Client: The target is 1-acyl-sn-glycerol-3-phosphate acyltransferase from Pectinatus: MNFGYRFLHRFFYIIYKVFFSAKSYNAQEVPYDGGLIIAANHLSNWDPMLISCFLKRPVGYMAKQELFNVPVLGMALKNLYSFPVRRGAFDKTAIKTAINRLKGGECMGVFPEGHRSKDGKMQQAATGVALIAAKTQVPVIPTAVINTNKIFKLGSFFPVIKVIYGQPLYYTGDKVDKAQLQEFTDKIMQQIQNLINSDKT

The starting nanobody, numbered sequentially along its chain, is: QVQLVESGGGLVQPGGSLRLSCAASGSISSFAFIGWYRQAPGEQRESVASMSRKGGPFYADSVKGRFTISRDNAKNTVALQMNSLKPEDTAVYYCHAYLGKKRGTSQYWGQGTQVTVSS

Structure prediction before any mutation:
């Protein structure tokens, strides 16, 4: 864990807690070691640091190349051990890199939708996360981010933001084929949605 | 190398109870996750219950309130107390562990134990 990561982790933790009353749920249940995928919905450029700042381990992201050009967030993504992905969810090079990092015991954050939601609702996901999970056999932790799309917006300028970490999911298909990858992808997305819905009650 | 051995399966009437036990050859206090999965005929394995190293249990919605996972770190065992059993709980139950190691095999499965809930 480099100095830049430690600084940004602490800095954003304080910012989120102080200005946005940030709350995390089940962060203590996320393992400190071993290959791990955090699969989250994506509402805002604030999401990677929100997910990372409550965890006691570095989280690398497959993030759109455009995000690396956003001033503060771009620097944060580089210090988060992140790497750029071209348009679309998961190209072959990005999948290979993620698999190698996960087999090396790193934690990877992914947004299965491949982009930020424009209306705050989850969109259809690509099967790349399921393929990575199938190839690495690491757990996938479905994760919900809440209200980060409302930061600095009219009517909610300082929203209460949340991150909810769910129970681990494992790819248990006997083959790596399109149908079983889609089934696992659907399970991941449903669990993220269930976590989002749990906040509304 | 970790070995997981399940026991406690069997035949039980609806509404009955069973207690599954999983003995591990390694120290379960160091495992990132340990828990139980089940597989009914023709279905994929599904998560039933798990515990992290910190002990916070997770349960599938279908078993909440009926099943309780617990562990004994001194005996290296994880138990699943299954109450108010239903025919849809009929499956092979597998013990599962994720060690969270940087190298080598980190995921292990037991051989499974059959649970049958039938009149």
């Amino acid at each position: 864990m480099n100095f830049g990561y430690r600084f940004l982790h602490r800095f954003f933790y304080i910012i989120y807690k102080v200005f946005f009353s940030a709350k995390s749920y089940n962060a203590q249940e996320v393992p400190y070691d071993g290959g791990l995928i955090i699969a989250a919905n994506h509402l805002s450029n604030w999401d990677p640091m929100l997910i990372s700042c409550f965890l006691k381990r570095p989280v690398g992201y497959m993030a759109k190349q455009e995000l690396f050009n956003v001033p503060v967030l771009g620097m944060a993504l580089k210090n988060l051990y992140s790497f750029p992905v071209r348009r679309g969810a998961f190209d072959k090079t990005a999948i290979k890199t993620a698999i190698n990092r996960l087999k090396g015991g790193e934690c990877m954050g992914v947004f299965p939708e491949g982009h930020r939601s424009k209306d705050g609702k989850m969109q259809q996901a690509a099967t790349g996360v399921a393929l990575i999970a199938a190839k690495t056999q690491v757990p996938v932790i479905p994760t919900a981010v809440i209200n980060t799309n409302k930061i600095f917006k009219l009517g909610s300028f300082f929203p209460v933001i949340k991150v909810i970490y769910g129970q681990p999911l494992y790819y248990t298909g006997d083959k790596v084929d399109k149908a079983q990858l889609q089934e696992f992808t659907d399970k991941i997305m449903q669990q993220i949605q269930n976590l989002i819905n749990s906040d509304k009650t | 190398q970790v070995q997981l051995v399940e026991s406690g399966g069997g035949l039980v009437q609806p509404g009955g109870s069973l207690r599954l036990s999983c003995a591990a050859s390694g120290s379960i206090s160091s495992f990132a996750f340990i828990g139980w999965y089940r597989q009914a005929p023709g279905e994929q394995r599904e998560s039933v219950a798990s515990m992290s190293r910190k002990g916070g249990p997770f349960y599938a919605d279908s078993v909440k309130g009926r099943f309780t996972i617990s562990r004994d770190n001194a005996k290296n065992t994880v138990a699943l107390q299954m109450n108010s059993l239903k025919p849809e709980d009929t499956a092979v139950y597998y013990c599962h562990a994720y060690l969270g190691k940087k190298r080598g095999t980190s995921q292990y499965w037991g051989q499974g134990t059959q649970v049958t809930v039938s009149s």

Where does it sit?

Consultant: On a patch made largely of target loops, around Glu29 to Gly35, Gln137 to Pro139 and Gly166 to Thr172. All the structures and outcomes here are computed, with predictions judged at the interface, and none is measured.

Client: What does Tyr98→Leu do in CDR3?

Consultant: Tyr98 hydrogen-bonds to the backbone of target Gly35 and lies against Pro139 and Tyr170. The mutant is predicted to bind much worse, with no reliable placement on the target. Leucine lacks both the ring and the hydroxyl, and probably cannot replace their contacts. The start remains our reference, the best design so far.

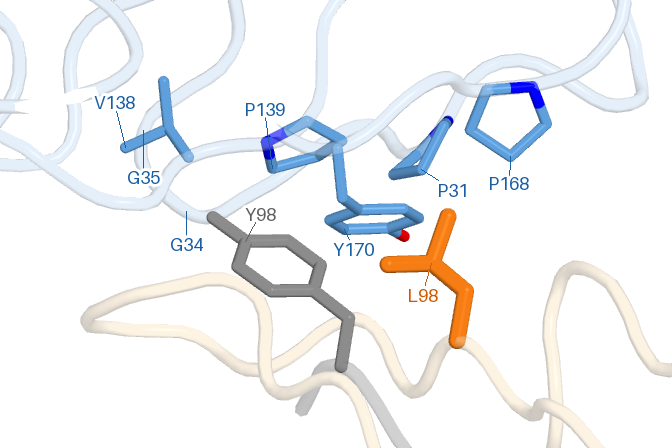
Tyr98→Leu near target Gly35, Pro139 and Tyr170, with the old side chain gray, the new one orange and target residues blue. Dashes in these pictures mark polar contacts in a single prediction; the text follows the consensus of the predictions, so the two can differ.

Client: And Phe33→Tyr + Gly56→Phe + Arg103→Gly, one in each CDR?

Consultant: Phe33 rests on target Pro31, Ile141 and Pro168, Gly56 bonds to Glu29 through its backbone, and Arg103 has no stable partner. The combination is expected to help and becomes the reference. Tyr33 keeps the same neighbours, Phe56 lays its ring against Glu29, and Gly103 grazes target Lys103 and Gly104. The ring's added surface may contribute, but the three effects are not separated.

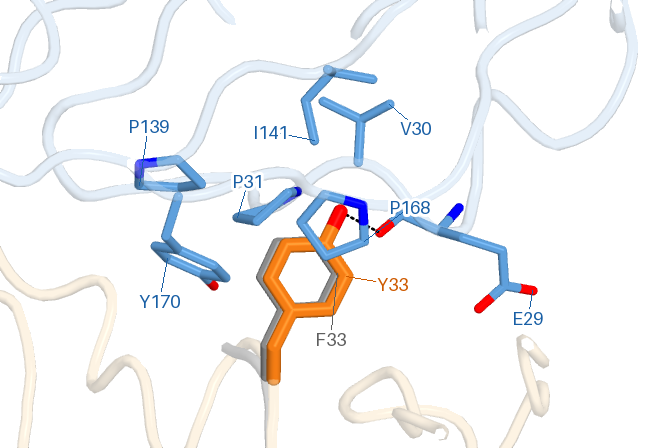
Phe33→Tyr beside target Pro31, Ile141 and Pro168.

Client: How about Ala32→Thr + Lys54→Asn + Gln107→Lys?

Consultant: Ala32 touches target Pro31, and Lys54 in CDR2 hydrogen-bonds to target Tyr32. Gln107 in CDR3 meets Tyr170 and bonds to both the side chain and backbone of Gln137. This design is predicted to bind far worse and is dropped. Thr32 still touches Pro31, and Asn54 bonds to Gln28 and Glu29. Lys107 loses the bond to the Gln137 backbone, which might cost something, but the contacts hardly explain so large a fall.

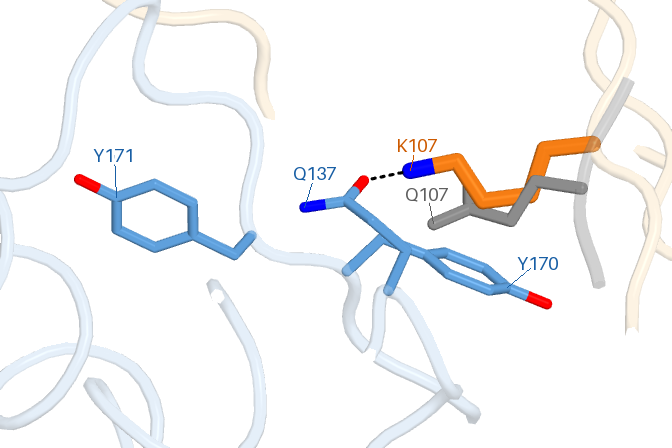
Gln107→Lys beside target Gln137 and Tyr170.

Client: What about Ala32→Ile + Gly100→Thr + Lys101→Glu?

Consultant: Ala32 sits against target Pro31, while Gly100 and Lys101 in CDR3 only brush Asp33 and Gly34. These mutations are expected to hurt, so the reference stands. Ile32 and Thr100 both reach Asp33, and the binder's Arg53 forms a salt bridge with it, but Glu101 has no lasting contact. Putting an acid near Asp33, or losing glycine's flexibility, could outweigh those gains.

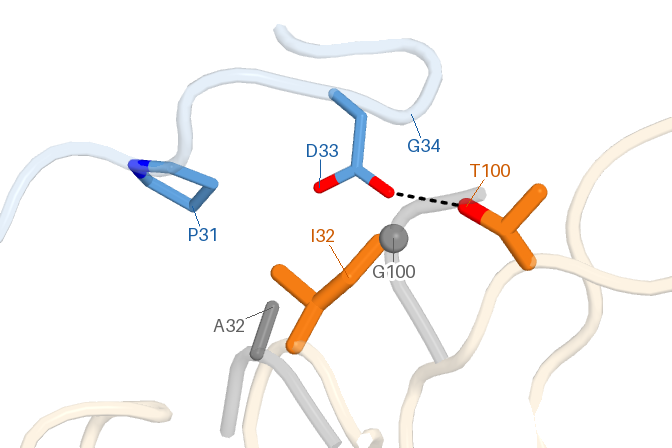
Ala32→Ile + Gly100→Thr near target Pro31, Asp33 and Gly34.

Client: Suppose we take Tyr33→Phe + Phe56→Gly + Gly103→Tyr?

Consultant: Tyr33 covers target Pro31, Ile141 and Pro168, Phe56 leans on Glu29, and Gly103 skims target Lys103 and Gly104. The result is predicted to bind worse and is not kept. Phe33 holds its patch and Tyr103 adds contacts, including a backbone bond to target Lys103. However, the ring against Glu29 is gone, as is the backbone bond from binder Arg45 to Thr172. Either loss might matter.

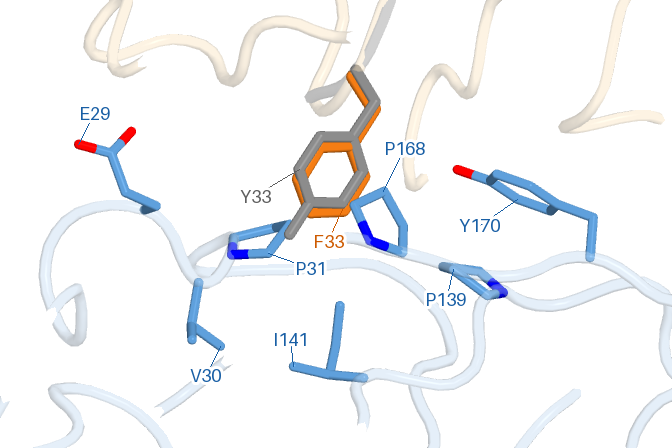
Tyr33→Phe among target Pro31, Pro139, Ile141 and Pro168.

Client: What happens with Lys54→Thr alone?

Consultant: Lys54 hydrogen-bonds to target Tyr32. With threonine, the nanobody is predicted to bind better, making this the reference. Thr54 instead touches Glu29 and hydrogen-bonds to it. A short polar side chain may suit that acid, although the earlier Asn54 design shows that such a bond does not guarantee a gain.

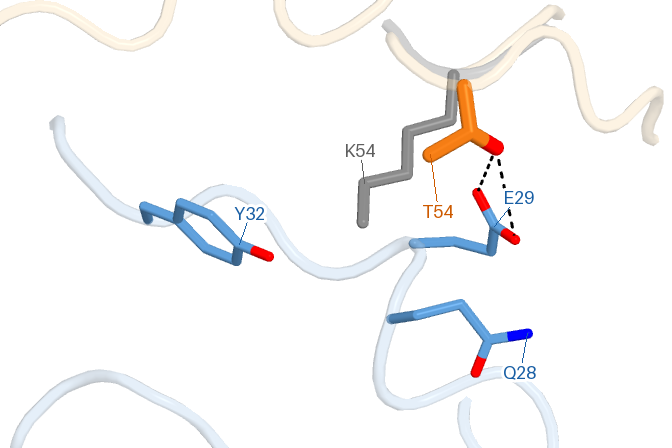
Lys54→Thr near target Gln28, Glu29 and Tyr32.

Client: And Thr54→Arg + Thr105→Gly?

Consultant: Thr54 has that bond to target Glu29, while Thr105 in CDR3 has no consistent contact. The pair is expected to help, and both mutations carry forward. Arg54 lies along Gln28 and Glu29 and forms a salt bridge with the latter. That is a plausible reason, though charge alone seems insufficient, since lysine here pointed elsewhere. Gly105 stays off the target but may help the loop settle: binder Lys101 gains a backbone bond to Gly34, and Gln107 one to the Gln137 backbone.

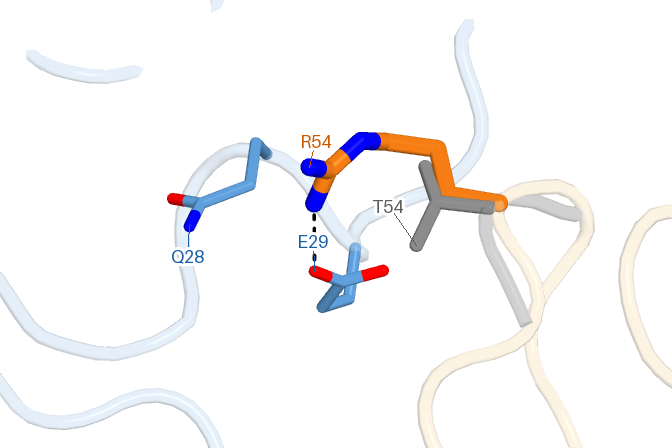
Thr54→Arg beside target Gln28 and Glu29.

Client: How does Tyr98→Gln + Lys101→Met fare?

Consultant: Tyr98 links target Gly35, Pro139 and Tyr170, and Lys101 pairs backbone to backbone with Gly34. The design is predicted to bind much worse, with no dependable docked position, and is set aside. Glutamine can hydrogen-bond but has no aromatic face. Given the leucine result, losing Tyr98 is the likelier cause, though Met101 may contribute.

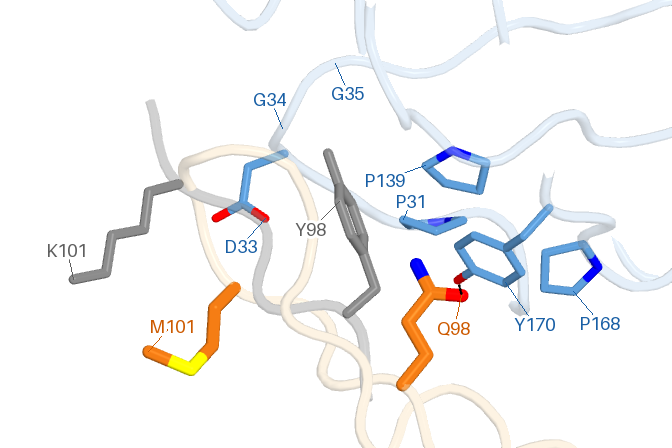
Tyr98→Gln + Lys101→Met near target Gly34, Gly35, Pro139 and Tyr170.

Client: What about Tyr33→Phe by itself?

Consultant: Tyr33 sits on the hydrophobic patch of target Pro31, Ile141 and Pro168. Predicted binding is essentially unchanged, and the reference keeps tyrosine. Phe33 touches the same residues, so the hydroxyl appears dispensable. That suggests the earlier gain and loss involving this swap came from positions 56 or 103.

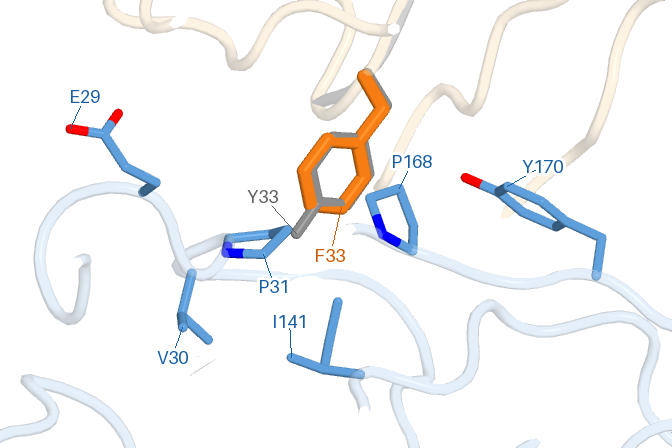
Tyr33→Phe against target Pro31, Ile141 and Pro168.

Client: And Ser52→Asp + Tyr98→Arg + Gly103→Phe?

Consultant: Ser52 in CDR2 hydrogen-bonds to target Glu29, Tyr98 holds Gly35, Pro139 and Tyr170, and Gly103 lightly meets target Lys103 to Gly105. This set is expected to hurt badly and is discarded. No trustworthy complex emerges, so new contacts cannot be read. Asp52 would bring like charges together at Glu29, and Arg98 removes the tyrosine ring, but the blame cannot be divided.

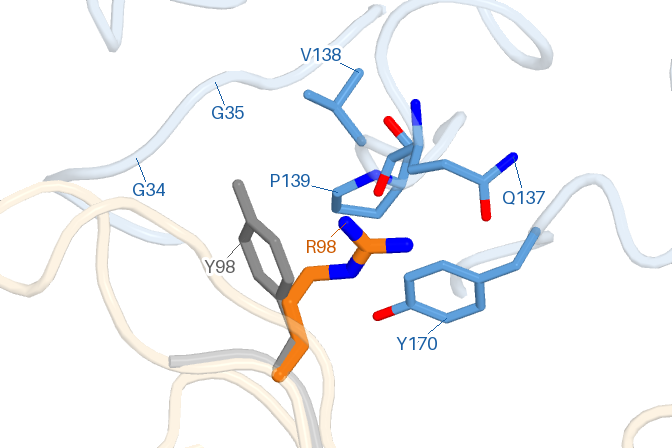
Tyr98→Arg, laid onto the earlier design's pose, near target Gly35, Pro139 and Tyr170.

Client: What does Gly103→Lys do?

Consultant: The binder's Gly103 makes only glancing contact with target Lys103, Gly104 and Gly105. Lysine is predicted to bind about equally well, so glycine stays. Its contact is just as faint, which suggests this position lies at the rim, with room for a long, flexible side chain.

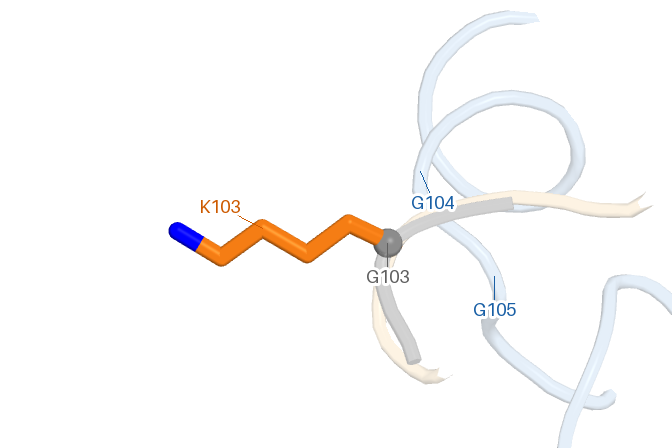
Gly103→Lys near target Gly104 and Gly105.

Client: What of Ser50→Asp + Phe56→Met + Tyr59→Gln, all in CDR2?

Consultant: Ser50 just reaches target Pro168, Phe56 rests against Asn26 and Glu29, and the backbone of Tyr59 bonds to Gln167. Together they are expected to hurt severely, and none is retained. Met56 loses Asn26, Gln59 loses the backbone bond, and Asp50 puts a charge by Pro168 with no evident partner. Binder Tyr37 also leaves Tyr170, and Phe58 leaves Glu29, so the whole face seems to loosen.

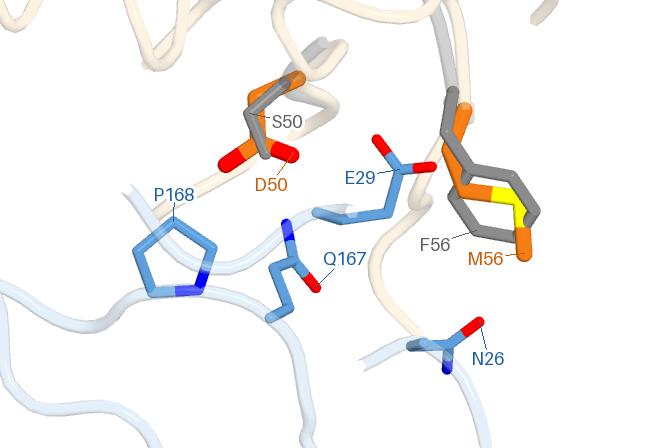
Phe56→Met + Ser50→Asp near target Asn26, Glu29, Gln167 and Pro168.

Client: And Tyr33→His?

Consultant: Tyr33 contacts target Pro31, Ile141 and Pro168. Histidine is expected to make little difference, and the reference is unchanged. His33 keeps both prolines, gives up Ile141, reaches Pro139 and hydrogen-bonds to Tyr170. A smaller, more polar ring apparently serves too, perhaps because its new contacts offset the loss.

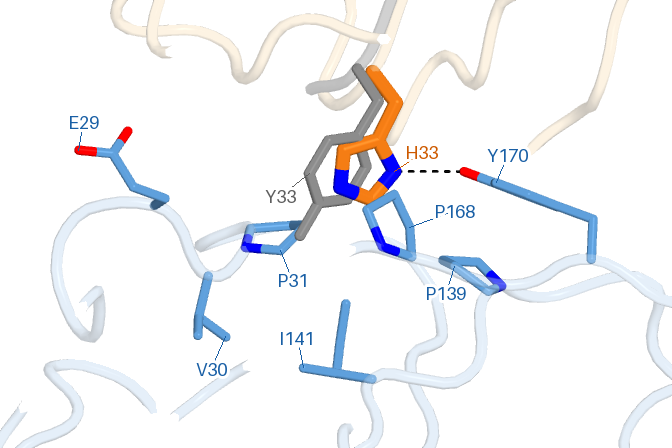
Tyr33→His among target Pro31, Pro139, Pro168 and Tyr170.

Client: How about Tyr33→Ile + Arg54→His + Gly100→Phe?

Consultant: Tyr33 lies on the target's proline patch, Arg54 bridges to Glu29, and Gly100 brushes Asp33 and Gly34. This design is predicted to bind far worse and is left behind. Its position on the target is too uncertain to describe. It removes a ring, probably forfeits the salt bridge and adds bulk next to a target loop, any of which could be responsible.

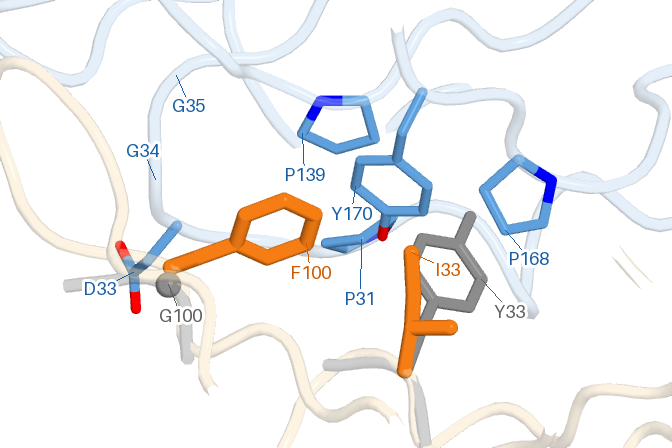
Tyr33→Ile + Gly100→Phe, laid onto the earlier design's pose, near target Pro31, Asp33, Gly34 and Pro168.

Client: What does Gly100→His do alone?

Consultant: Gly100 passes close to target Asp33 and Gly34, hardly meeting them. Histidine is expected to hurt greatly, so glycine remains. His100 does touch Pro31, Asp33 and Gly34, and hydrogen-bonds to Asp33. Yet the binder loses its bonds from Tyr98 to Gly35, Lys101 to Gly34 and Arg45 to Thr172. A side chain here probably displaces CDR3, which would also fit the threonine and phenylalanine designs.

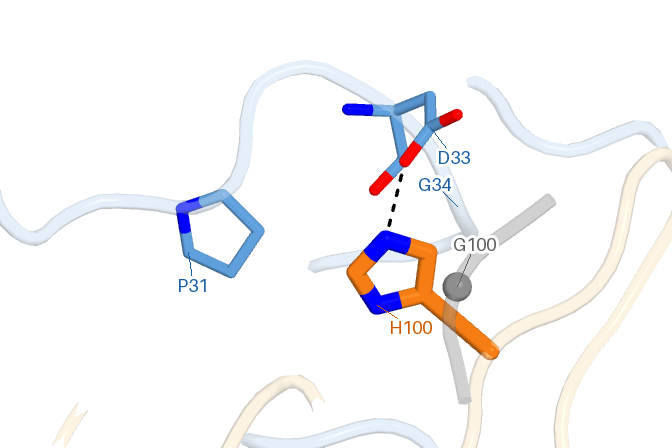
Gly100→His beside target Pro31, Asp33 and Gly34.

Client: And Tyr59→Met + Tyr98→Ser + Gly103→Tyr?

Consultant: Tyr59 bonds through its backbone to target Gln167, Tyr98 spans Gly35, Pro139 and Tyr170, and Gly103 grazes target Lys103 to Gly105. The variant is predicted to bind much worse and is not adopted. Ser98 bonds to Tyr170 but no longer reaches Gly35 or Pro139. Met59 loses the backbone bond, Tyr103 finds no steady partner, and framework Tyr37 and Arg45 lose their contacts. Serine's short reach is a likely cause, though it is not isolated.

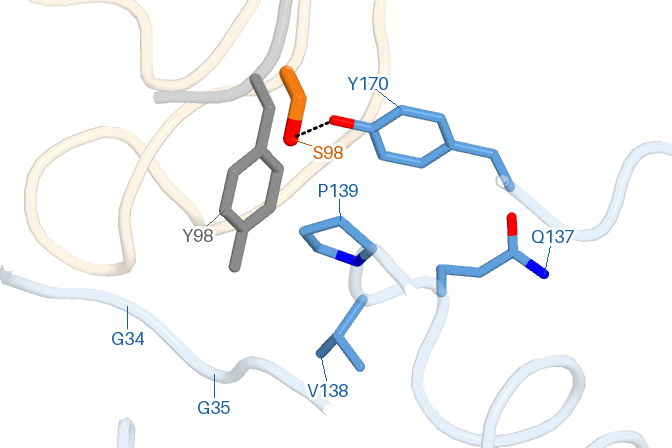
Tyr98→Ser near target Gly35, Pro139 and Tyr170.

Client: Which design comes out best overall?

Consultant: The one carrying Phe33→Tyr + Lys54→Arg + Gly56→Phe + Arg103→Gly + Thr105→Gly. It is predicted to bind far better than the start, with a confidently modelled interface.

Its sequence is: QVQLVESGGGLVQPGGSLRLSCAASGSISSFAYIGWYRQAPGEQRESVASMSRRGFPFYADSVKGRFTISRDNAKNTVALQMNSLKPEDTAVYYCHAYLGKKGGGSQYWGQGTQVTVSS

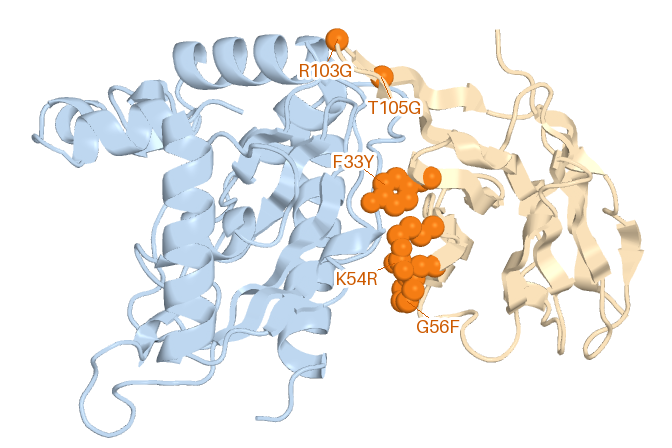
The whole final complex, with the target pale blue, the binder pale orange and side chains that differ from the start as orange spheres.

Client: So what does this target want from a binder?

Consultant: The predictions favor tyrosine at binder position 98, with its ring against target Pro139 and Tyr170 and a hydrogen bond to the Gly35 backbone. Every design replacing it is predicted to bind far worse. They also favor glycine at 100, apparently letting CDR3 lie close to the target's Gly34 loop. At 33, an aromatic ring suits the patch around Pro31 and Pro168, with tyrosine, phenylalanine and histidine about equal.

Around target Glu29, the favored arrangement is Ser52 for a hydrogen bond, Arg54 for a salt bridge, and Phe56 and Phe58 for aromatic contact, though their separate shares are uncertain. Binder Tyr59 holds Gln167, Gln107 holds Gln137, and the framework's Tyr37, Arg45 and Trp109 cover Tyr170 and Thr172. Position 103 accepts glycine or lysine.

The predictions argue against bulk at 100 and, less firmly, against acids at 50, 52 or 101, which appear only alongside other mutations. Above all, they discourage gaining new contacts at the expense of the bonds that seat CDR3.